# Mutating an antibody Fv against a Paenibacillus DUF7662 protein

The target is a DUF7662 domain-containing protein from Paenibacillus, and the sequence shown may be a single domain of it.

Target sequence: MNDYKPLGRYLFGQSKQTVTLTFEEVERILGFKLPPSATMQPHWWSNTILDSSSQSIAWLKAFWRVSRVELGQRKRVTFVRSEIA

Starting antibody Fv: VH: EVQLLESGGGLVQPGGSLRLSCAASGFTFSSYFMSWVRQAPGKGLEWVSSISPSSSLIYYADSVKGRFTISRDNSKNTLYLQMNSLRAEDTAVYYCARGFSYDDYSPNVLGVWGQGTTVTVSS VL: QAVLTQPASLSASPGASASLTCTLRSGFNVRYLGIYWYQQKPGSPPQYLLRYNSDSDKQQGSGVPSRFSGSKDASANAGILLISGLQSEDEADYYCMIWDVDSWVFGGGTKLTVL

In silico complex, binder last:
């Protein structure tokens, strides 16, 4: 099952204003592989909560937002601290 | 110079209610997450509730959901905890604690604590 | 199934070192969590000691002596508070804490006795 809470726990503990992670680093933090939609579709990383299973809950409730997603060769996501959900 | 001062504790019967207050001074109260943490006699620390600067995010421990309500009045620099349907296991010292602020990029900690106010729930 | 497990008590001599452990439950990975430490003396509120995430991402609380330090033991899935050069005033209860989504989670605490 998709448990993204480990990403939120990780981000909350960071003291920096911006955190950039490769998808491999995200997977190590999560303990499982990202779904194909996360690696193929930038909108999977949107800062929207649709229901209680939304992956964005993990970073939004830790007071972070996705600011940038790089799919191609870099395969990275950048988070910034923000109160705004 | 930063100070948190709790009040409103006392003796109450099971099923009763109390309202705790925490007066803040020496910092920009409206910029900080605020929390309540309690400690039963001879026991460890238990987080109770937290509230964001704007009150847009409010969290409760499962043990108090539906019975306790956290609130704040930023114009009075005061944090509140309304406690209803009190039970014997709610007997504790209740601490007000200051969390993080978006404005100062400080680590996300409960870095400042008040002296606590004692709640006793007993027949 | 406590999230954080601390030994109930620990004793050490003045001048020695004490190593207080905070073990995370299976399903948590200490490598990816900031660990917070608090000291509480009898009759007083807790006081923030320090946060440890890594050697490059850590914070000492205001006025906390440098003989207090944090670390992690990844093989034991544990945070560690090291107190060196123990003094009698270090006799206290020590709590570890983490953030878990929308809540703070405390360990059960360790009572340190300085003999």
């Amino acid at each position: 099952m998709n448990d993204y809470k480990p990403l939120g726990r990780y981000l909350f503990g960071q003291s920096k204003q911006t955190v950039t992670l490769t998808f491999e680093e995200v997977e190590r933090i999560l303990g499982f592989k990202l779904p194909p939609s996360a690696t193929m579709q930038p909108h999977w990383w949107s800062n929207t909560i649709l229901d209680s299973s939304s992956q964005s809950i993990a970073w939004l409730k830790a007071f972070w937002r996705v600011s940038r997603v790089e799919l191609g060769q870099r395969k990275r996501v950048t988070f910034v601290r923000s109160e705004i959900a | 110079e930063v100070q948190l001062l709790e009040s409103g504790g006392g003796l109450v019967q099971p099923g009763g209610s109390l309202r705790l207050s925490c007066a803040a001074s020496g910092f920009t109260f409206s910029s900080y997450f605020m929390s309540w943490v309690r400690q039963a006699p001879g026991k460890g620390l238990e987080w109770v509730s937290s509230i964001s600067p704007s009150s847009s995010l409010i969290y409760y421990a499962d043990s108090v959901k539906g019975r306790f309500t956290i609130s704040r009045d930023n114009s009075k620099n005061t944090l509140y905890l309304q406690m209803n349907s009190l039970r014997a296991e709610d007997t504790a010292v209740y601490y007000c604690a200051r969390g993080f602020s978006y404005d100062d990029y400080s680590p996300n900690v409960l870095g400042v604590w008040g002296q606590g106010t004692t709640v006793t729930v007993s027949s | 199934q406590a999230v954080l497990t601390q030994p109930a008590s620990l004793s050490a001599s003045p001048g020695a070192s004490a190593s207080l452990t905070c073990t995370l439950r299976s399903g948590f990975n200490v490598r990816y969590l900031g660990i917070y430490w608090y000291q509480q003396k009898p009759g007083s509120p807790p006081q923030y000691l320090l946060r440890y995430n890594s050697d490059s991402d850590k914070q000492q609380g205001s006025g906390v002596p440098s003989r207090f330090s944090g670390s992690k033991d990844a093989s034991a899935n544990a945070g560690i508070l090291l107190i060196s050069g123990l003094q009698s005033e270090d006799e206290a209860d020590y709590y570890c804490m983490i953030w878990d989504v929308d809540s703070w989670v405390f360990g059960g605490g360790t009572k340190l006795t300085v003999l």

The site on the target combines helical residues, including K5, R9, Y10, F12, G13 and K61, with loops around S15, F63 and E83. It offers positive and negative charges, aromatic rings and accessible backbone. Numbering runs sequentially along each chain shown and follows no antibody scheme. All structures and outcomes here are computed predictions about the interface, not measurements.

## 1. Heavy-chain Y105L

The starting design is the first running best, and its CDR-H3 residue Y105 rests against target Q17. If Y105L is introduced, the predicted verdict for binding is little change, so tyrosine stays. Leucine also reaches Q17, suggesting that this contact needs no aromatic ring.

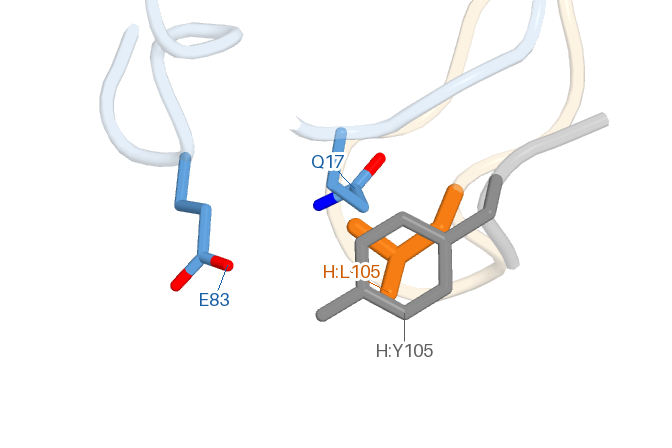
Heavy-chain Y105L is shown with target Q17 and E83, the old side chain in gray, the new one in orange and target residues in blue. Here and below, any dashes link polar atoms that lie close in one sampled model; the text goes by what most predictions agree on, which may be fewer bonds.

## 2. Light-chain R51T

Framework R51 hydrogen-bonds to the backbone of target G13. What R51T does in the model, basically, is leave binding as it was, and it is not adopted. Threonine makes no consistent contact, but light-chain N53 now bonds to the G13 backbone, which may compensate.

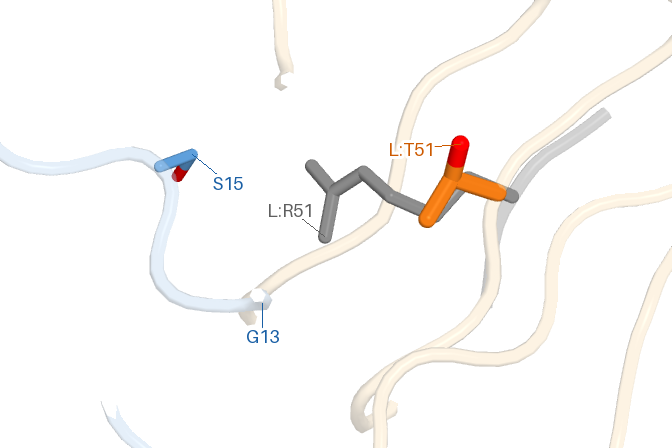
Light-chain R51T is shown with target G13 and S15.

## 3. Light-chain F28Q

F28 in CDR-L1 lies against target R9. F28Q is expected to weaken binding and is dropped. Glutamine only grazes R9, and new contacts from heavy-chain S52 and Y59 do not make up the difference. A flat ring probably covers the long arginine side chain better than a flexible amide does.

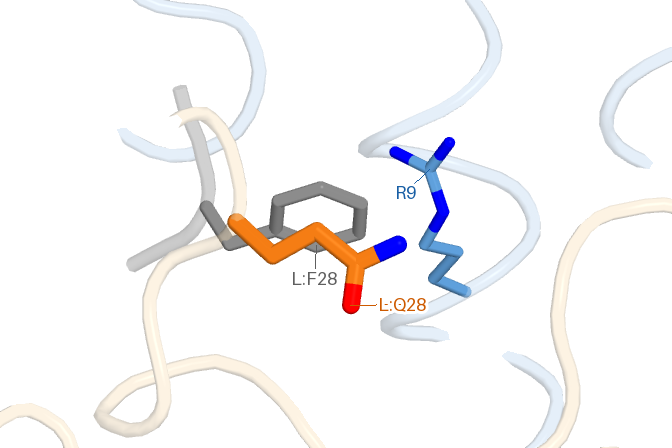
Light-chain F28Q is shown with target R9.

## 4. Light-chain Y32I+Y36I

In CDR-L1, Y32 contacts target Y10, R28 and I29, while Y36 brushes target F12 and G13. The Y32I+Y36I variant's predicted binding falls far below the running best, and both tyrosines stay. The candidate cannot be placed reliably on the target. Isoleucine may be too short to span the patch that Y32 covers, but neither mutation is tested alone.

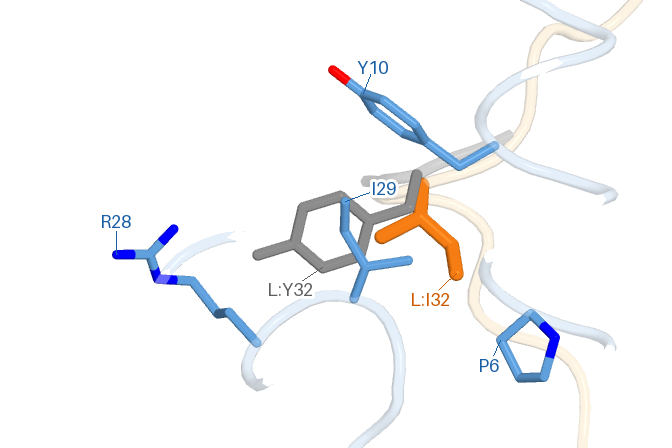
Light-chain Y32I is shown with target P6, Y10, R28 and I29.

## 5. Light-chain Y32M+L33W+G34S

Y32 changes again, now with L33, which leans on target R9, and G34, which skims target G13. Our calculations indicate that Y32M+L33W+G34S strongly disfavors complex formation, and it is discarded. No dependable binding geometry emerges. Losing the tyrosine ring or crowding the loop with larger neighbors could each be responsible.

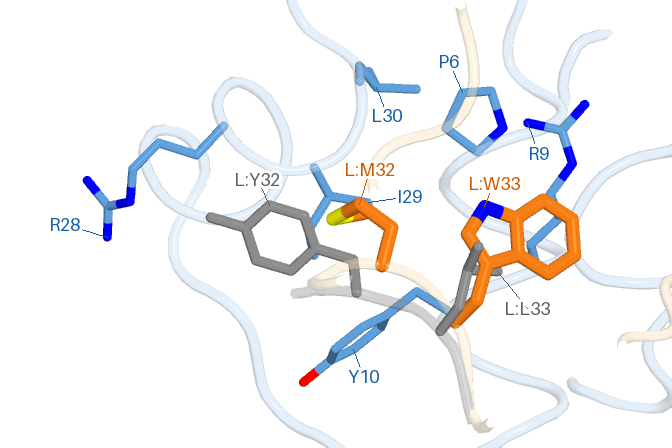
Light-chain Y32M and L33W are overlaid on the earlier design's pose, near target R9, Y10, R28 and I29.

## 6. Light-chain W99L

W99 in CDR-L3 touches target F12 and F63. If W99L is introduced, the predicted verdict for binding is impairment, so it is not kept. Leucine retains F12 but loses F63, and the salt bridge from light-chain D102 to target K61 disappears. Despite some gains elsewhere, leucine seems to fill this aromatic region less well.

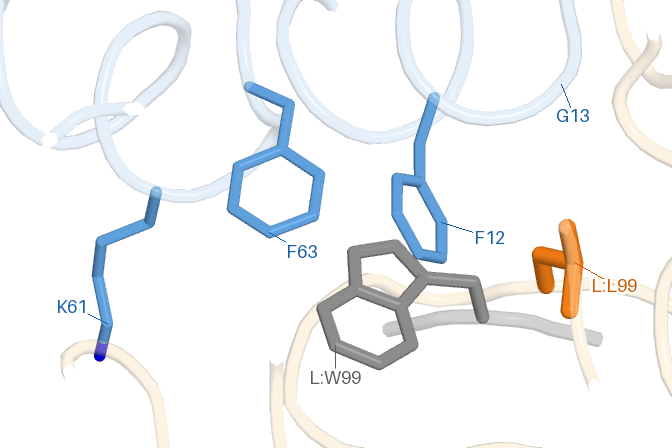
Light-chain W99L is shown with target F12, G13, K61 and F63.

## 7. Light-chain N53Y+D100R

N53 in CDR-L2 lightly touches target G13 and Q14, and D100 in CDR-L3 forms a salt bridge with target R9. What N53Y+D100R does is sharply reduce predicted binding, and the pair is dropped. The modelled complex is too uncertain to read for contacts. Repulsion between the new arginine and R9 is plausible, although the bulky tyrosine may also contribute.

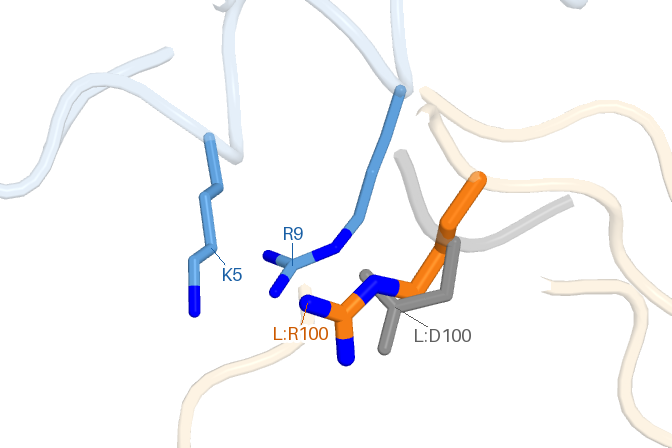
Light-chain D100R is overlaid on the earlier design's pose, near target K5 and R9.

## 8. Heavy-chain Y102L + light-chain L33I+R51Q

Heavy-chain Y102 in CDR-H3 contacts target F63, S82 and E83. Light-chain L33 meets target R9, and light-chain R51 bonds to the target G13 backbone. The combination is expected to improve binding and becomes the running best.

L102 keeps S82 and E83 but leaves F63, while I33 and Q51 preserve the earlier contacts. New hydrogen bonds join heavy-chain N108 to target R81 and light-chain N53 to the G13 backbone. Neighboring residues may settle more comfortably, though no single mutation can take the credit.

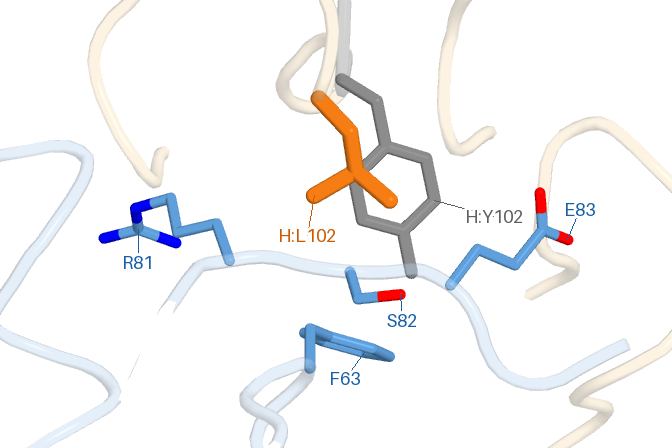
Heavy-chain Y102L is shown with target F63, R81, S82 and E83.

## 9. Light-chain N53E+W104Q

N53 now bonds to the backbone of target G13, and W104 in CDR-L3 sits against target F12. The N53E+W104Q variant's modelled binding underperforms the running best, so it is set aside. E53 trades the hydrogen bond for contact with target Y10, and Q104 has no lasting partner. Glutamate's side chain cannot normally donate a hydrogen bond, and glutamine lacks tryptophan's broad nonpolar face, so either change could matter.

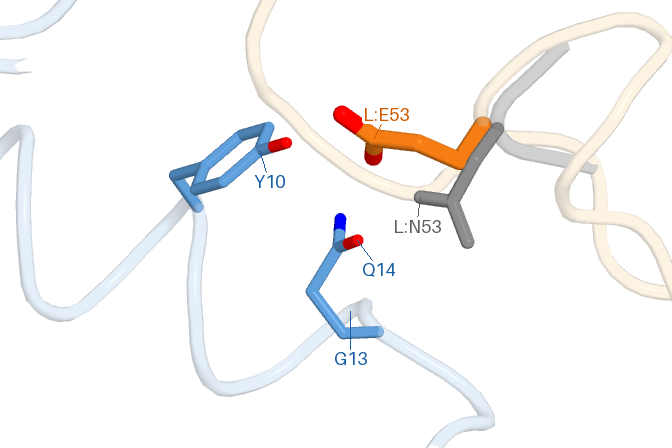
Light-chain N53E is shown with target Y10, G13 and Q14.

## 10. Light-chain D57F

D57 in CDR-L2 hydrogen-bonds to target S15. Our calculations indicate that D57F disfavors complex formation, and aspartate stays. Phenylalanine lies against target K16 instead, apparently a poor exchange for a hydrogen bond on this polar loop.

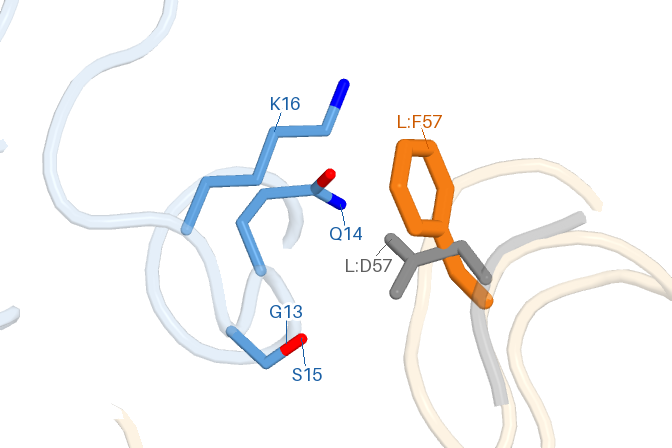
Light-chain D57F is shown with target G13, Q14, S15 and K16.

## 11. Light-chain D102I

D102 in CDR-L3 forms a salt bridge with target K61. With D102I, the computed verdict for binding is impairment, and the mutation is dropped. Isoleucine still touches the lysine but cannot pair with its charge, which likely explains the loss.

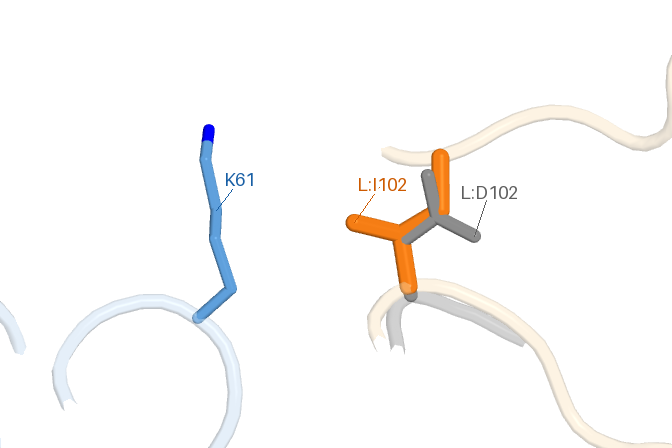
Light-chain D102I is shown with target K61.

## 12. Heavy-chain N108L

N108 in CDR-H3 touches target F12 and hydrogen-bonds to its backbone and to target R81. What N108L does, basically, is leave predicted binding as it was, so N108 stays. Leucine makes no persistent contact, but heavy-chain P107 now meets target S15 and heavy-chain V109 meets F12. These neighbors may offset the lost bonds.

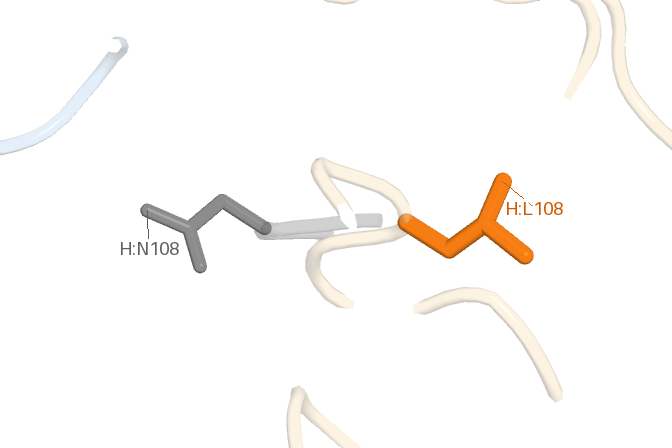
Heavy-chain N108L is shown with the old binder overlaid on the new pose and no target residue near enough to draw.

## 13. Light-chain V101Y

V101 in CDR-L3 contacts target K5. V101Y is expected to leave binding about as is and is not carried forward. Tyrosine also reaches target I57 and K61, and the backbone of heavy-chain S106 bonds to target R81. However, heavy-chain F100 loses target F12, so the gains and the loss may cancel.

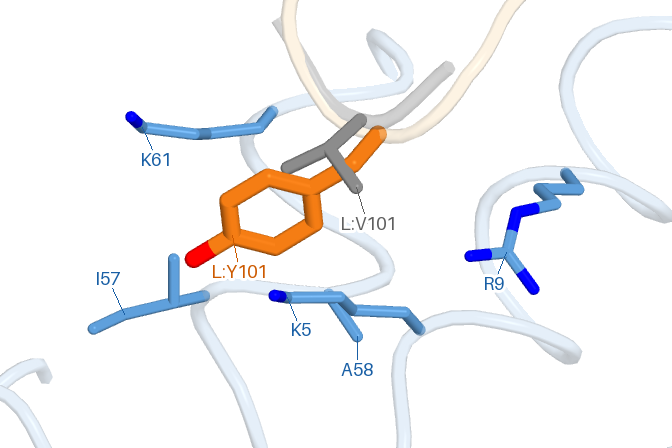
Light-chain V101Y is shown with target K5, R9, I57, A58 and K61.

## 14. Heavy-chain P53N

P53 in CDR-H2 has only a glancing contact with target E83. The P53N variant's predicted binding parallels the running best, and proline stays. Asparagine rests against target I84, near the end of the chain, where an extra contact may be worth little.

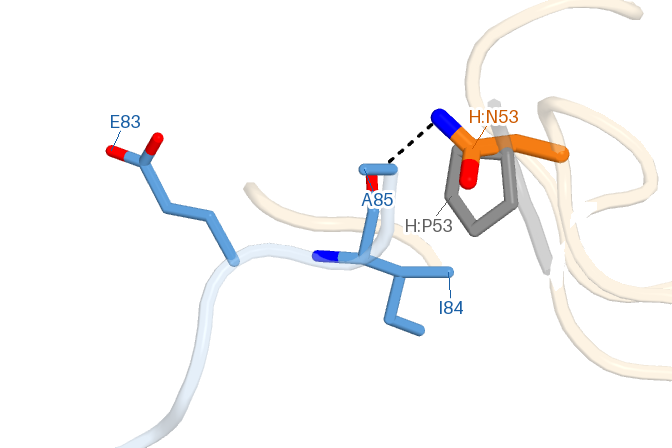
Heavy-chain P53N is shown with target E83, I84 and A85.

## 15. Heavy-chain S101R + light-chain G34A

Neither S101 in CDR-H3 nor G34 in CDR-L1 consistently touches the target in the running best. Our calculations indicate that S101R+G34A favors complex formation, and this candidate becomes the running best.

A34 now sits against target G13, while R101 only brushes target R81. The backbone of heavy-chain L102 gains a hydrogen bond to target Q17, and light-chain Q51 loses its bond to G13. Alanine's methyl group may fill a small gap, or arginine may adjust CDR-H3, but their effects are not separated.

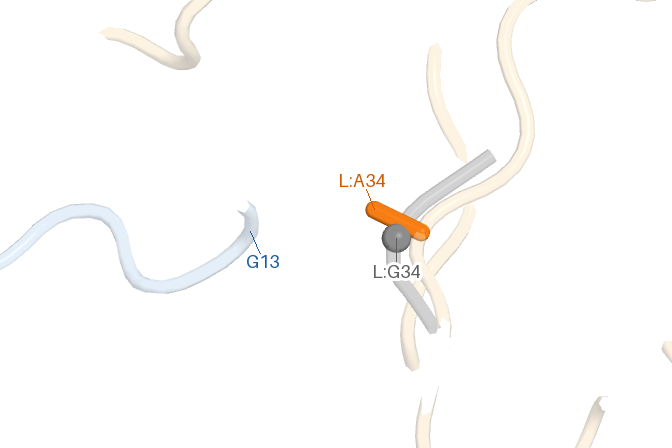
Light-chain G34A is shown with target G13.

## 16. Light-chain G27S

G27 in CDR-L1 is just within reach of target R9. If G27S is introduced, the predicted verdict for binding is no real change, and glycine stays. Serine finds no regular partner, consistent with a position at the edge of the interface.

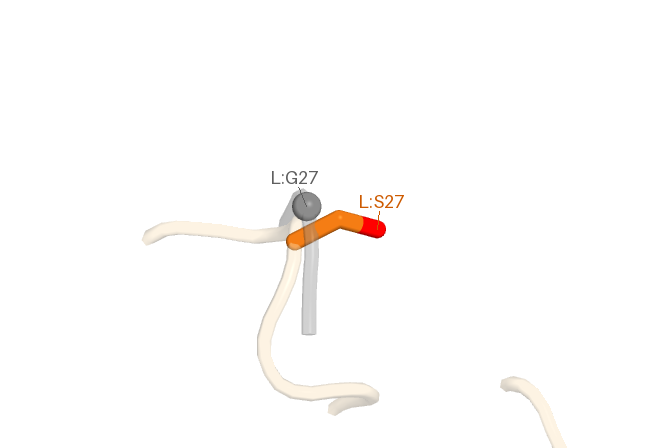
Light-chain G27S is shown with no target residue near enough to draw.

## 17. Light-chain W99F

W99 still lies against target F12 and F63. What W99F does, basically, is boost predicted binding, and it joins the running best. Phenylalanine keeps F12 and touches target A62 in place of F63. Heavy-chain S56 gains target I84 and A85, and heavy-chain V109 gains F12, although some contacts go, including the bond from heavy-chain N108 to the F12 backbone.

Leucine also gives up F63 at this position, yet fares worse than tryptophan. The comparison suggests that a smaller side chain helps here provided it remains aromatic.

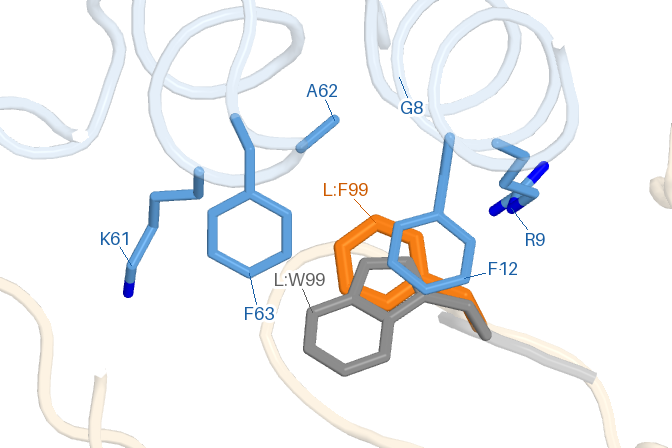
Light-chain W99F is shown with target F12, K61, A62 and F63 among the surrounding residues.

## 18. Heavy-chain S56D+L102S+P107N

S56 in CDR-H2 hydrogen-bonds to target E83 and the I84 backbone and touches A85. L102 contacts target F63, S82 and E83 and bonds through its backbone to Q17, while P107 grazes target S15 and R81. S56D+L102S+P107N is expected to leave binding about as is and is not adopted.

D56 keeps only A85, S102 largely withdraws, and heavy-chain S52 loses E83. In return, N107 hydrogen-bonds to R81 and heavy-chain S54 to the A85 backbone. This end of the target seems to accept alternative polar arrangements.

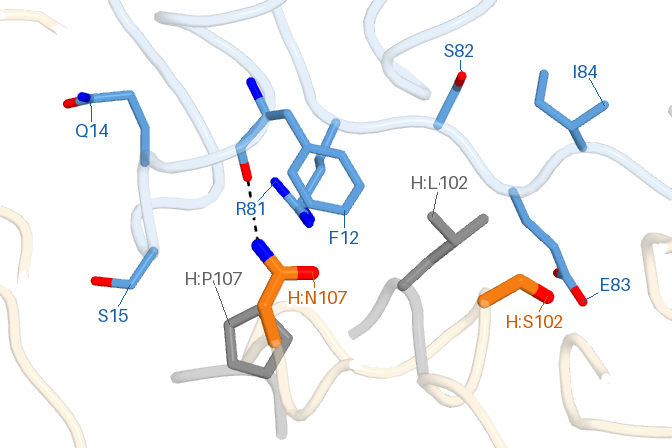
Heavy-chain L102S and P107N are shown with target residues including S15, R81, S82, E83 and I84.

## The overall best design

Candidate 17 is the overall best, carrying heavy-chain S101R+Y102L and light-chain L33I+G34A+R51Q+W99F. Its predicted binding is far better than that of the start, and its interface is modelled with confidence.

Final sequence: VH: EVQLLESGGGLVQPGGSLRLSCAASGFTFSSYFMSWVRQAPGKGLEWVSSISPSSSLIYYADSVKGRFTISRDNSKNTLYLQMNSLRAEDTAVYYCARGFRLDDYSPNVLGVWGQGTTVTVSS VL: QAVLTQPASLSASPGASASLTCTLRSGFNVRYIAIYWYQQKPGSPPQYLLQYNSDSDKQQGSGVPSRFSGSKDASANAGILLISGLQSEDEADYYCMIFDVDSWVFGGGTKLTVL

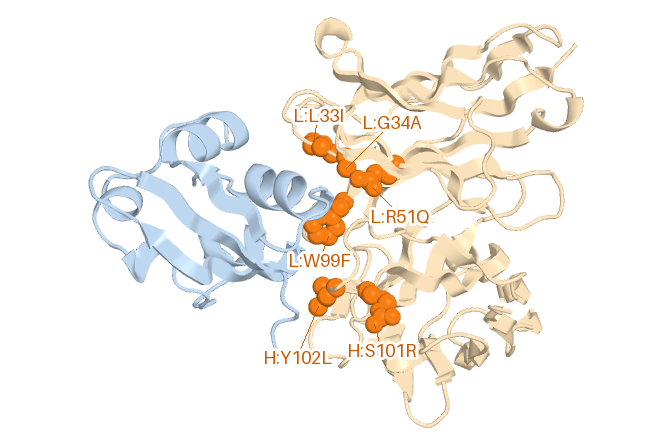
The final complex is shown with the target in pale blue, the binder in pale orange and side chains that differ from the start as orange spheres.

## What this target wants from a binder

The predictions favor an aromatic, nonpolar center around target F12 and F63, supplied by heavy-chain F33, L57, Y59 and F100 and light-chain Y36, F99 and W104. The clearest preference is at light-chain position 99, where phenylalanine ranks above tryptophan and leucine below it. Nearby, they favor rings at light-chain F28, against target R9, and probably at light-chain Y32, across target Y10, R28 and I29.

Around that center, the predictions favor matched polar partners. Light-chain D102 pairs with target K5 and K61, light-chain D100 with target R9, light-chain D57 with target S15, and light-chain N53 with the target G13 backbone. Single mutations support D57 and D102, whereas D100 and N53 change only in combinations. Alanine at light-chain 34 and leucine at heavy-chain 102 likewise belong to favorable combinations without being isolated.

Heavy-chain S52, S54 and S56 hydrogen-bond to target E83, though that network appears adaptable. Heavy-chain positions 53, 105 and 108 and light-chain positions 27, 51 and 101 tolerate the substitutions tried, and added contact alone does not ensure better predicted binding. The predictions argue against replacing the paired light-chain aspartates with nonpolar or positive residues, and against stripping aromatic rings from the contacts made by CDR-L1 and CDR-L3.